The starting design was a 94-residue helical minibinder set against HypC, a hydrogenase isoenzymes formation protein from Gammaproteobacteria.

Target sequence: MCLCIPASVVSVEHEQMTAVVDTLGVEREVSTHLISEPIQVGDHLLIHVGFAISKIDQQEAKESLQTYRDLISQVGSDEMWIG

Starting sequence: SSERVRRMFEEAKRLADQGDKSAAAAELNKAMIAFLKEKMKEARARGERRLSPSKQEIRFVADSFRHVGEAMVDEPILREGFIADADRFLALLA

A model of the two together, with the target as the first chain:
Amino acid sequence: MCLCIPASVVSVEHEQMTAVVDTLGVEREVSTHLISEPIQVGDHLLIHVGFAISKIDQQEAKESLQTYRDLISQVGSDEMWIG
Amino acid sequence: SSERVRRMFEEAKRLADQGDKSAAAAELNKAMIAFLKEKMKEARARGERRLSPSKQEIRFVADSFRHVGEAMVDEPILREGFIADADRFLALLA
């Protein structure tokens, strides 16, 4: 998918520069090396190809996820990739 | 697409050229969200559910993703991800 996925931080591993994040109940491990500011549990991140791209606030994360839901509702799951 | 959406993609490319990887990727994502919202609105106005970007729009978006990806020389996995996204868009022209 060409869109970054919003996720909330479940745990942080500072030595490895990784975090476990959650999106809609699905957990995954991501690299945080691109993020220079502190990351803590409960923070929201934009995720792409296994990397945390940036921190976002809770409202931005909620709006981003709603856009994904709106897209799927309008075009169906087969259009998830936009081509 | 609107001139505003085009400027957002151009800004992502400028950030990538400046080496600001995180900001470039974030701006590219914002541009893509804005693009999709615009296409969803256009489809609804035509009474359609499918998005119908023009061939010019598909090429422009793909070029933007490829440009941002190619500028990320020190991040091979992220680079390959953006280039794969660009190729996925170009496949719509087939």

The binder's second helix ran across the target's N-terminal loop at L3 and C4, its strand residue I53, and its helix from T67 to Q74. The fourth helix met target C2, H48, F51 and W81. All structures and effects described here came from computational prediction of the interface, with nothing measured. Each variant was compared with the parent sequence, meaning the best design up to that point.

## Position 29

Replacing N with R at position 29, in helix 2, made the modelled interaction far weaker. N29 had rested against target C4 and hydrogen-bonded to its backbone. The variant could not be placed reliably, perhaps because a long, charged arginine did not fit where a compact amide had.

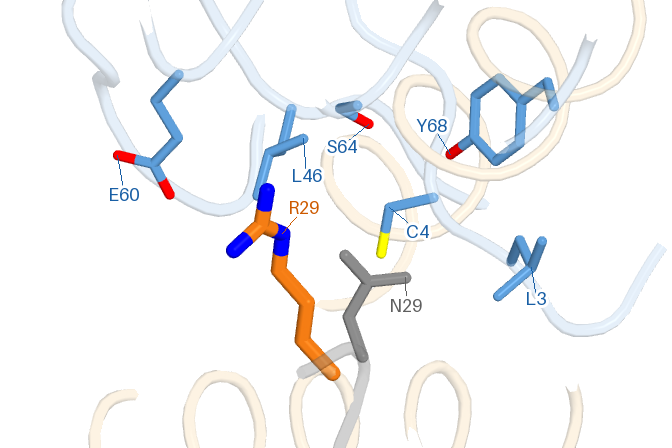
N to R at position 29, overlaid on the parent's pose, with the old side chain gray, the new one orange, and target residues including L3, C4 and L46 blue. Here and below, any dashes link polar atoms that lie close in one sampled model; the text follows the consensus of the predictions, so the two can differ.

## Positions 49 and 77

R to E at loop position 49, with I to R at position 77 in helix 4, left predicted affinity about the same. E49 lost arginine's hydrogen bonds to the backbone of target S73 and Q74, suggesting they were dispensable. R77 lay against target F51, as isoleucine had.

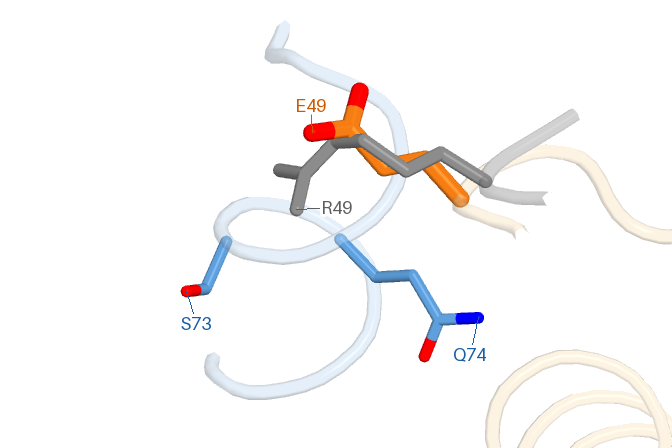
R to E at position 49, beside target S73 and Q74.

## Position 77

I to L at position 77 made little difference to the modelled interaction. Leucine, similarly sized and hydrophobic, kept the contact with target F51. Binder L78 lost its own F51 contact, while M32 reached target W81 and R88 hydrogen-bonded to the target's M80 backbone.

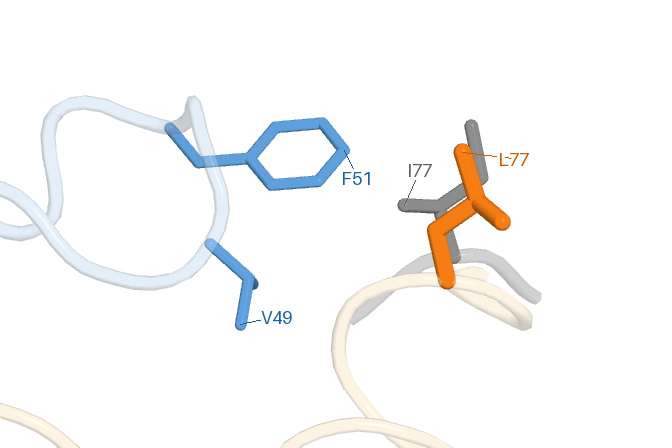
I to L at position 77, near target V49 and F51.

## Position 88

Predicted affinity decreased sharply with R to I at position 88, in helix 4. Arginine had leaned on target W81, and the variant had no dependable placement. A shorter, branched side chain may have lacked the reach or positive charge that suits a tryptophan ring.

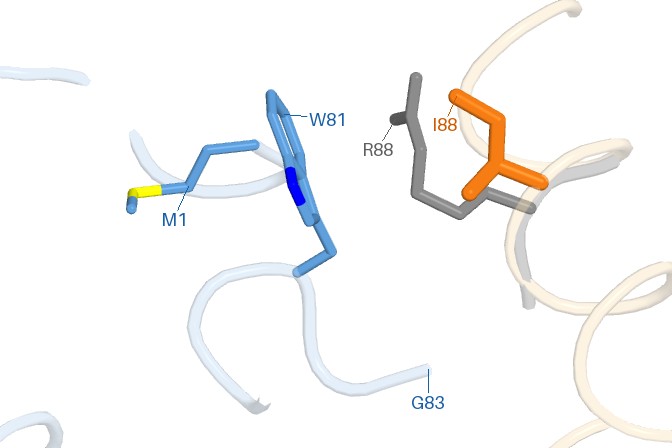
R to I at position 88, overlaid on the parent's pose near target M1, W81 and G83.

## Positions 44 and 85

Combining R to L at position 44 in helix 2 with D to M at position 85 in helix 4 greatly weakened the modelled interaction. R44 had hydrogen-bonded to target Q74, and D85 to target H48. Neither hydrophobic replacement kept its bond, and M85 touched target L3 instead of C2. Packing shifted elsewhere too, and either replacement could have been responsible.

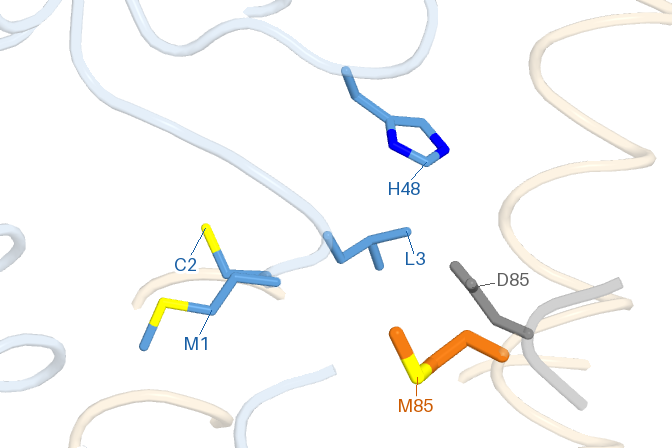
D to M at position 85, among target M1, C2, L3 and H48.

## Positions 22 and 48

S to V at position 22 in helix 2, plus E to G at loop position 48, left predicted affinity essentially unchanged. Valine traded serine's hydrogen bond to the target's I53 backbone for hydrophobic contact with target L34, possibly an even exchange. Position 48 only grazed target Q74 either way.

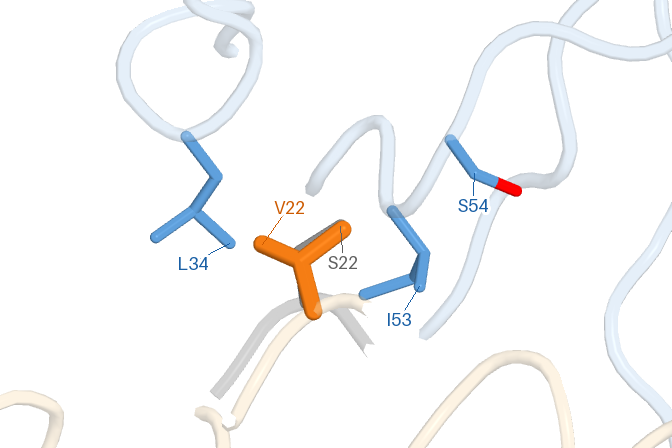
S to V at position 22, near target L34, I53 and S54.

## Positions 32 and 92

The modelled interaction held steady with M to Q at position 32 in helix 2 and L to K at position 92 in helix 4. Q32 kept methionine's contact with target L3 and hydrogen-bonded to the target's C2 backbone. K92 met target W81 and formed a salt bridge with target E79, where leucine had no stable partner. The new polar contacts may only have repaid the cost of shedding water.

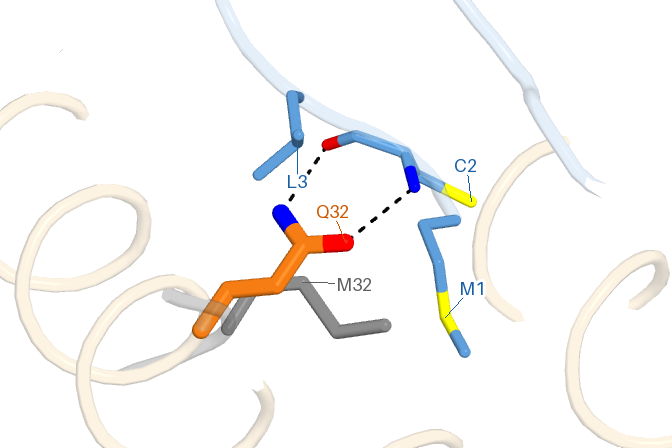
M to Q at position 32, beside target M1, C2 and L3.

## Positions 82 and 89

Two helix 4 replacements, F to L at position 82 and F to N at position 89, decreased predicted affinity. L82 largely lost phenylalanine's packing against target H48. F89 had made no consistent target contact, and N89 just brushed target C2. Removing either ring might also have loosened the binder's own packing.

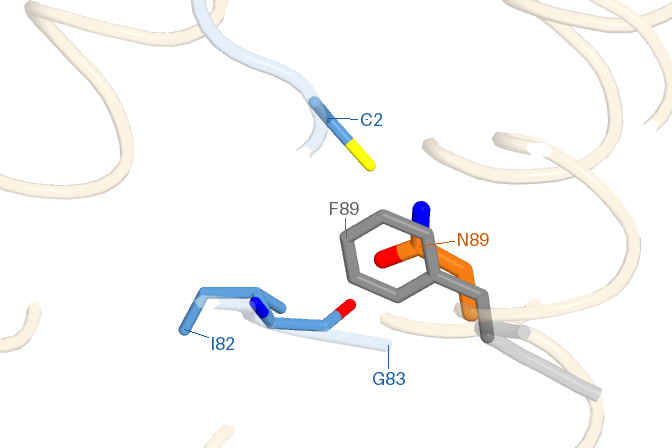
F to N at position 89, near target C2, I82 and G83.

## Position 21

K to I at position 21, in helix 2, strengthened the modelled interaction. Lysine had no regular target partner and isoleucine only skimmed target L34, so direct contact explained little. The benefit may have been indirect, as binder M32, I33 and L78 gained contacts with target W81, S64 and V49, respectively. This variant became the parent sequence.

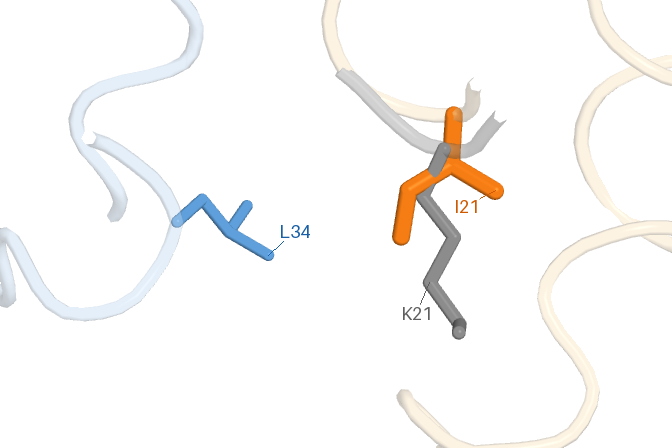
K to I at position 21, beside target L34.

## Position 37

With K to Q at position 37, in helix 2, predicted affinity stayed level. Glutamine hydrogen-bonded to target T67, which lysine scarcely reached in this parent sequence, but the added bond brought no evident benefit.

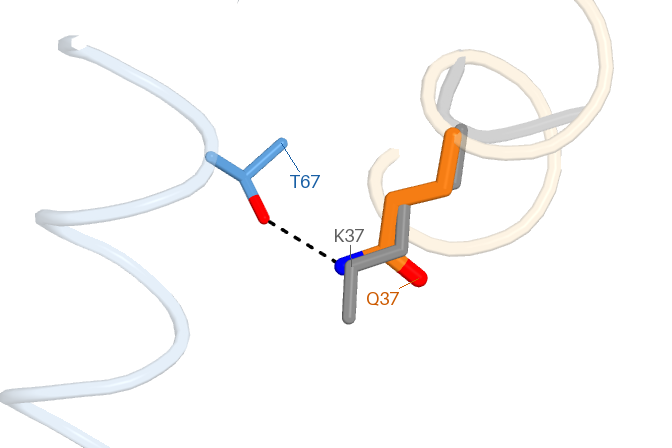
K to Q at position 37, beside target T67.

## Position 29 again

N to G at position 29 weakened the modelled interaction. Glycine lost the hydrogen bond and most of the contact with target C4, while binder I33, R49 and L92 also lost packing. Together with the arginine result, this suggested a site suited to asparagine's size and polarity, although glycine may also have destabilized the helix.

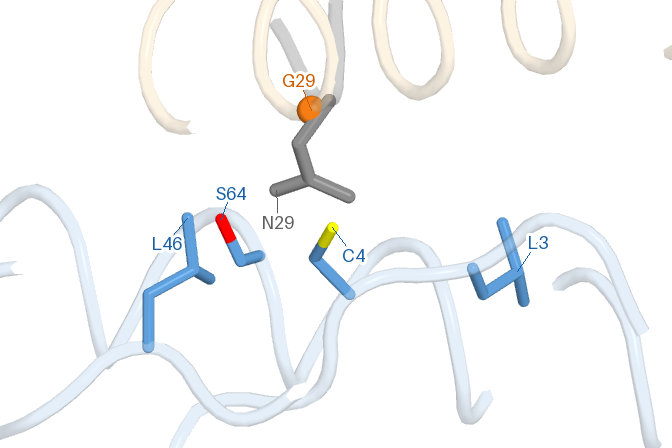
N to G at position 29, among target L3, C4, L46 and S64.

## Positions 65 and 82

F to Y at both position 65 in helix 3 and position 82 in helix 4 increased predicted affinity. The rings kept their respective contacts with target C2 and H48, and Y65 added a hydrogen bond to the C2 backbone. That bond was a plausible cause, though neither replacement was tested alone. Both joined the parent sequence.

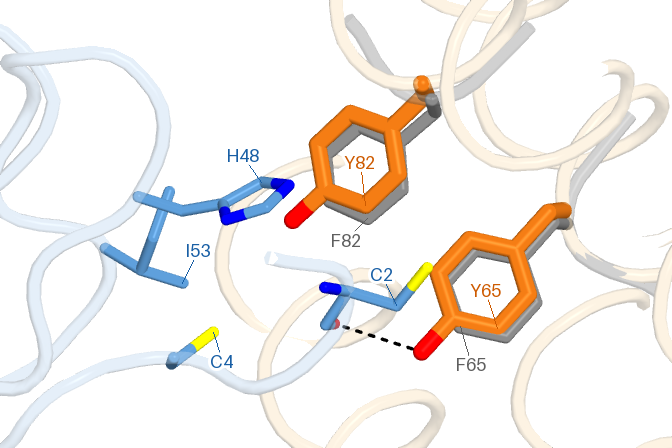
F to Y at positions 65 and 82, with target C2, C4, H48 and I53.

## Positions 36 and 85

L to I at position 36 in helix 2, together with D to I at position 85, made the modelled interaction much weaker. L36 had nestled against target L3 and W81, while D85 touched target C2 and hydrogen-bonded to H48. No trustworthy arrangement emerged for the variant. This second large loss involving D85 suggested that its bond mattered, but another replacement accompanied it each time.

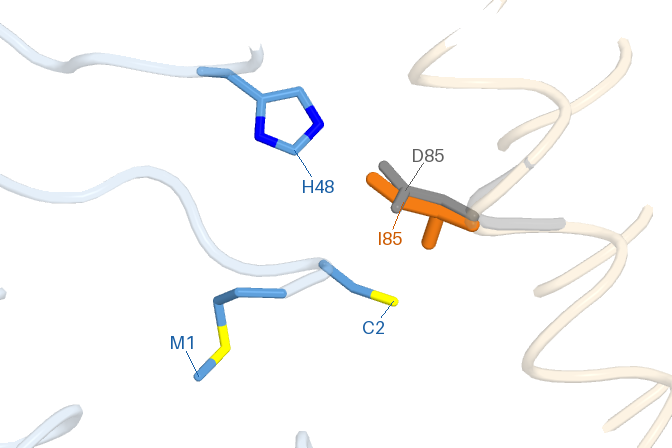
D to I at position 85, overlaid on the parent's pose near target M1, C2 and H48.

## Position 92

L to Q at position 92 had no clear effect on predicted affinity. Leucine's contact with target W81 disappeared, as did the salt bridge from binder R50 to target E79, implying that neither was essential.

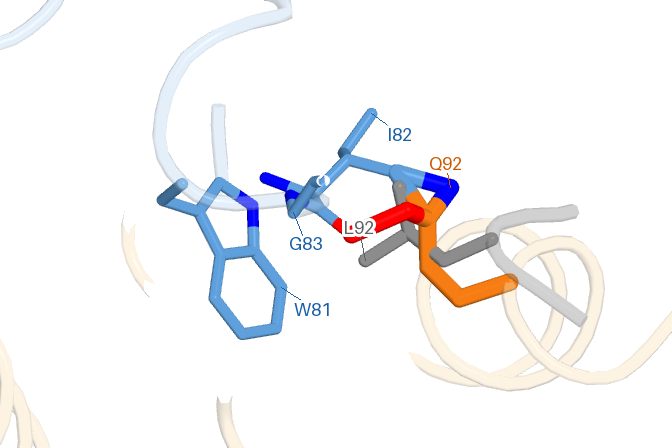
L to Q at position 92, near target W81, I82 and G83.

## Positions 26 and 33

With A to H at position 26 and I to L at position 33, both in helix 2, the modelled interaction got stronger. Alanine had hardly reached the target, whereas histidine packed against target L46, S54, I56 and E60, hydrogen-bonding to S54 and E60. L33 kept the contact with target T67 and added L3 and S64. Both probably filled the interface better, though their contributions could not be separated, and both were carried forward.

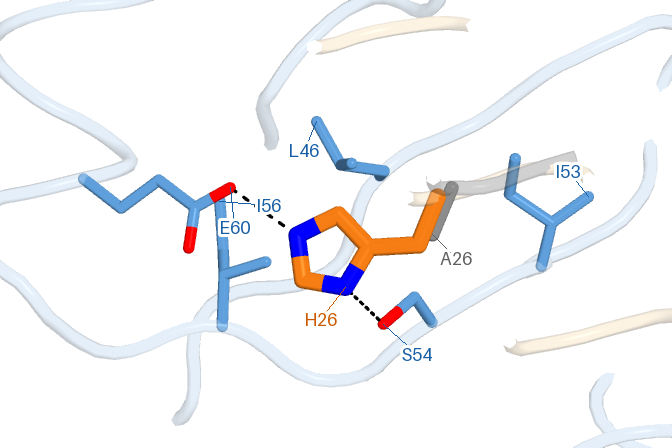
A to H at position 26, among target L46, S54, I56 and E60.

## Position 22

S to T at position 22 left predicted affinity much as it was. Threonine lost the hydrogen bond to the target's I53 backbone, and binder H26 slipped off target I56. As with valine, serine's bond appeared expendable.

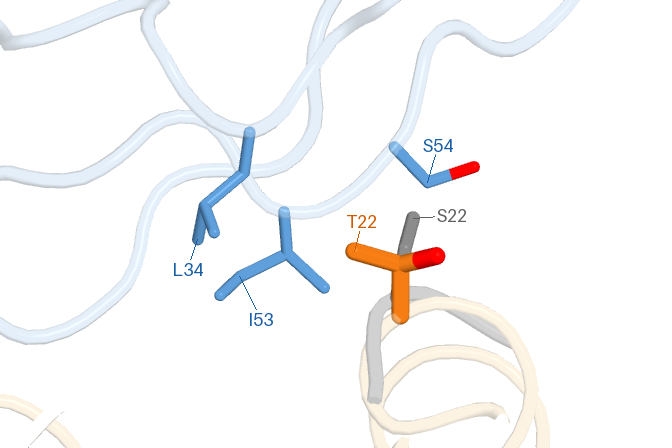
S to T at position 22, near target L34, I53 and S54.

## Position 78

L to P at position 78, in helix 4, decreased predicted affinity steeply. Leucine had covered a hydrophobic patch formed by target V49, F51 and I53. The variant's placement was uncertain, but proline probably removed that cover and may have distorted the helix.

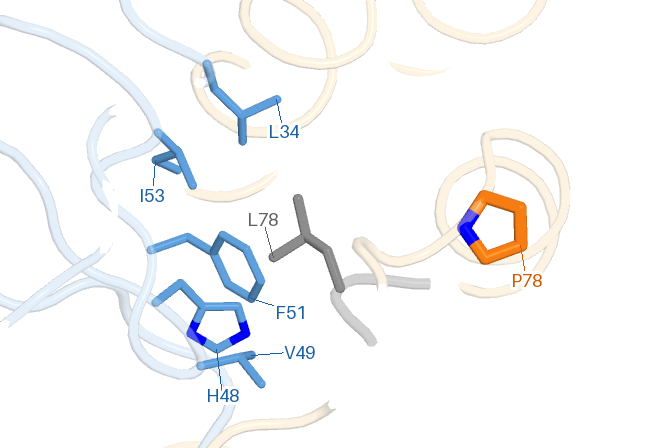
L to P at position 78, overlaid on the parent's pose near target V49, F51 and I53.

## What the predictions favored

The best design overall had this sequence: SSERVRRMFEEAKRLADQGDISAAAHELNKAMLAFLKEKMKEARARGERRLSPSKQEIRFVADSYRHVGEAMVDEPILREGYIADADRFLALLA

It carried I21, H26, L33, Y65 and Y82, and its modelled interaction was far stronger than the starting design's.

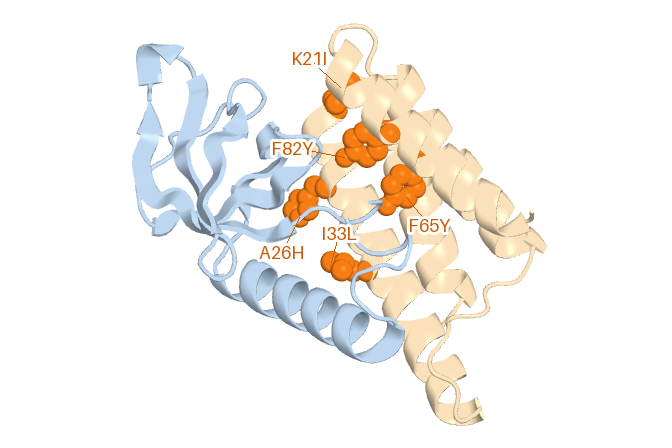
The final complex, with the target pale blue, the binder pale orange, and side chains that differ from the start as orange spheres.

The predictions favored well-fitted polar groups around the target's N-terminal loop and H48: a compact amide at binder position 29, tyrosines at 65 and 82, and probably aspartate at 85. Hydrophobic contacts surrounded them, with binder L78 on the target's V49, F51 and I53 patch, and binder M32 and L36 against target L3 and W81. Helix 2 did better with isoleucine at 21 and with histidine at 26 paired with leucine at 33, while position 88 strongly preferred arginine to isoleucine.

Binder positions 22, 32, 37, 48, 49, 77 and 92 tolerated the replacements tried, and extra polar contacts there brought no clear gain. The predictions argued against arginine or glycine at 29, proline at 78, removing the rings at 82 and 89 together and, less certainly, a hydrophobic side chain at 85.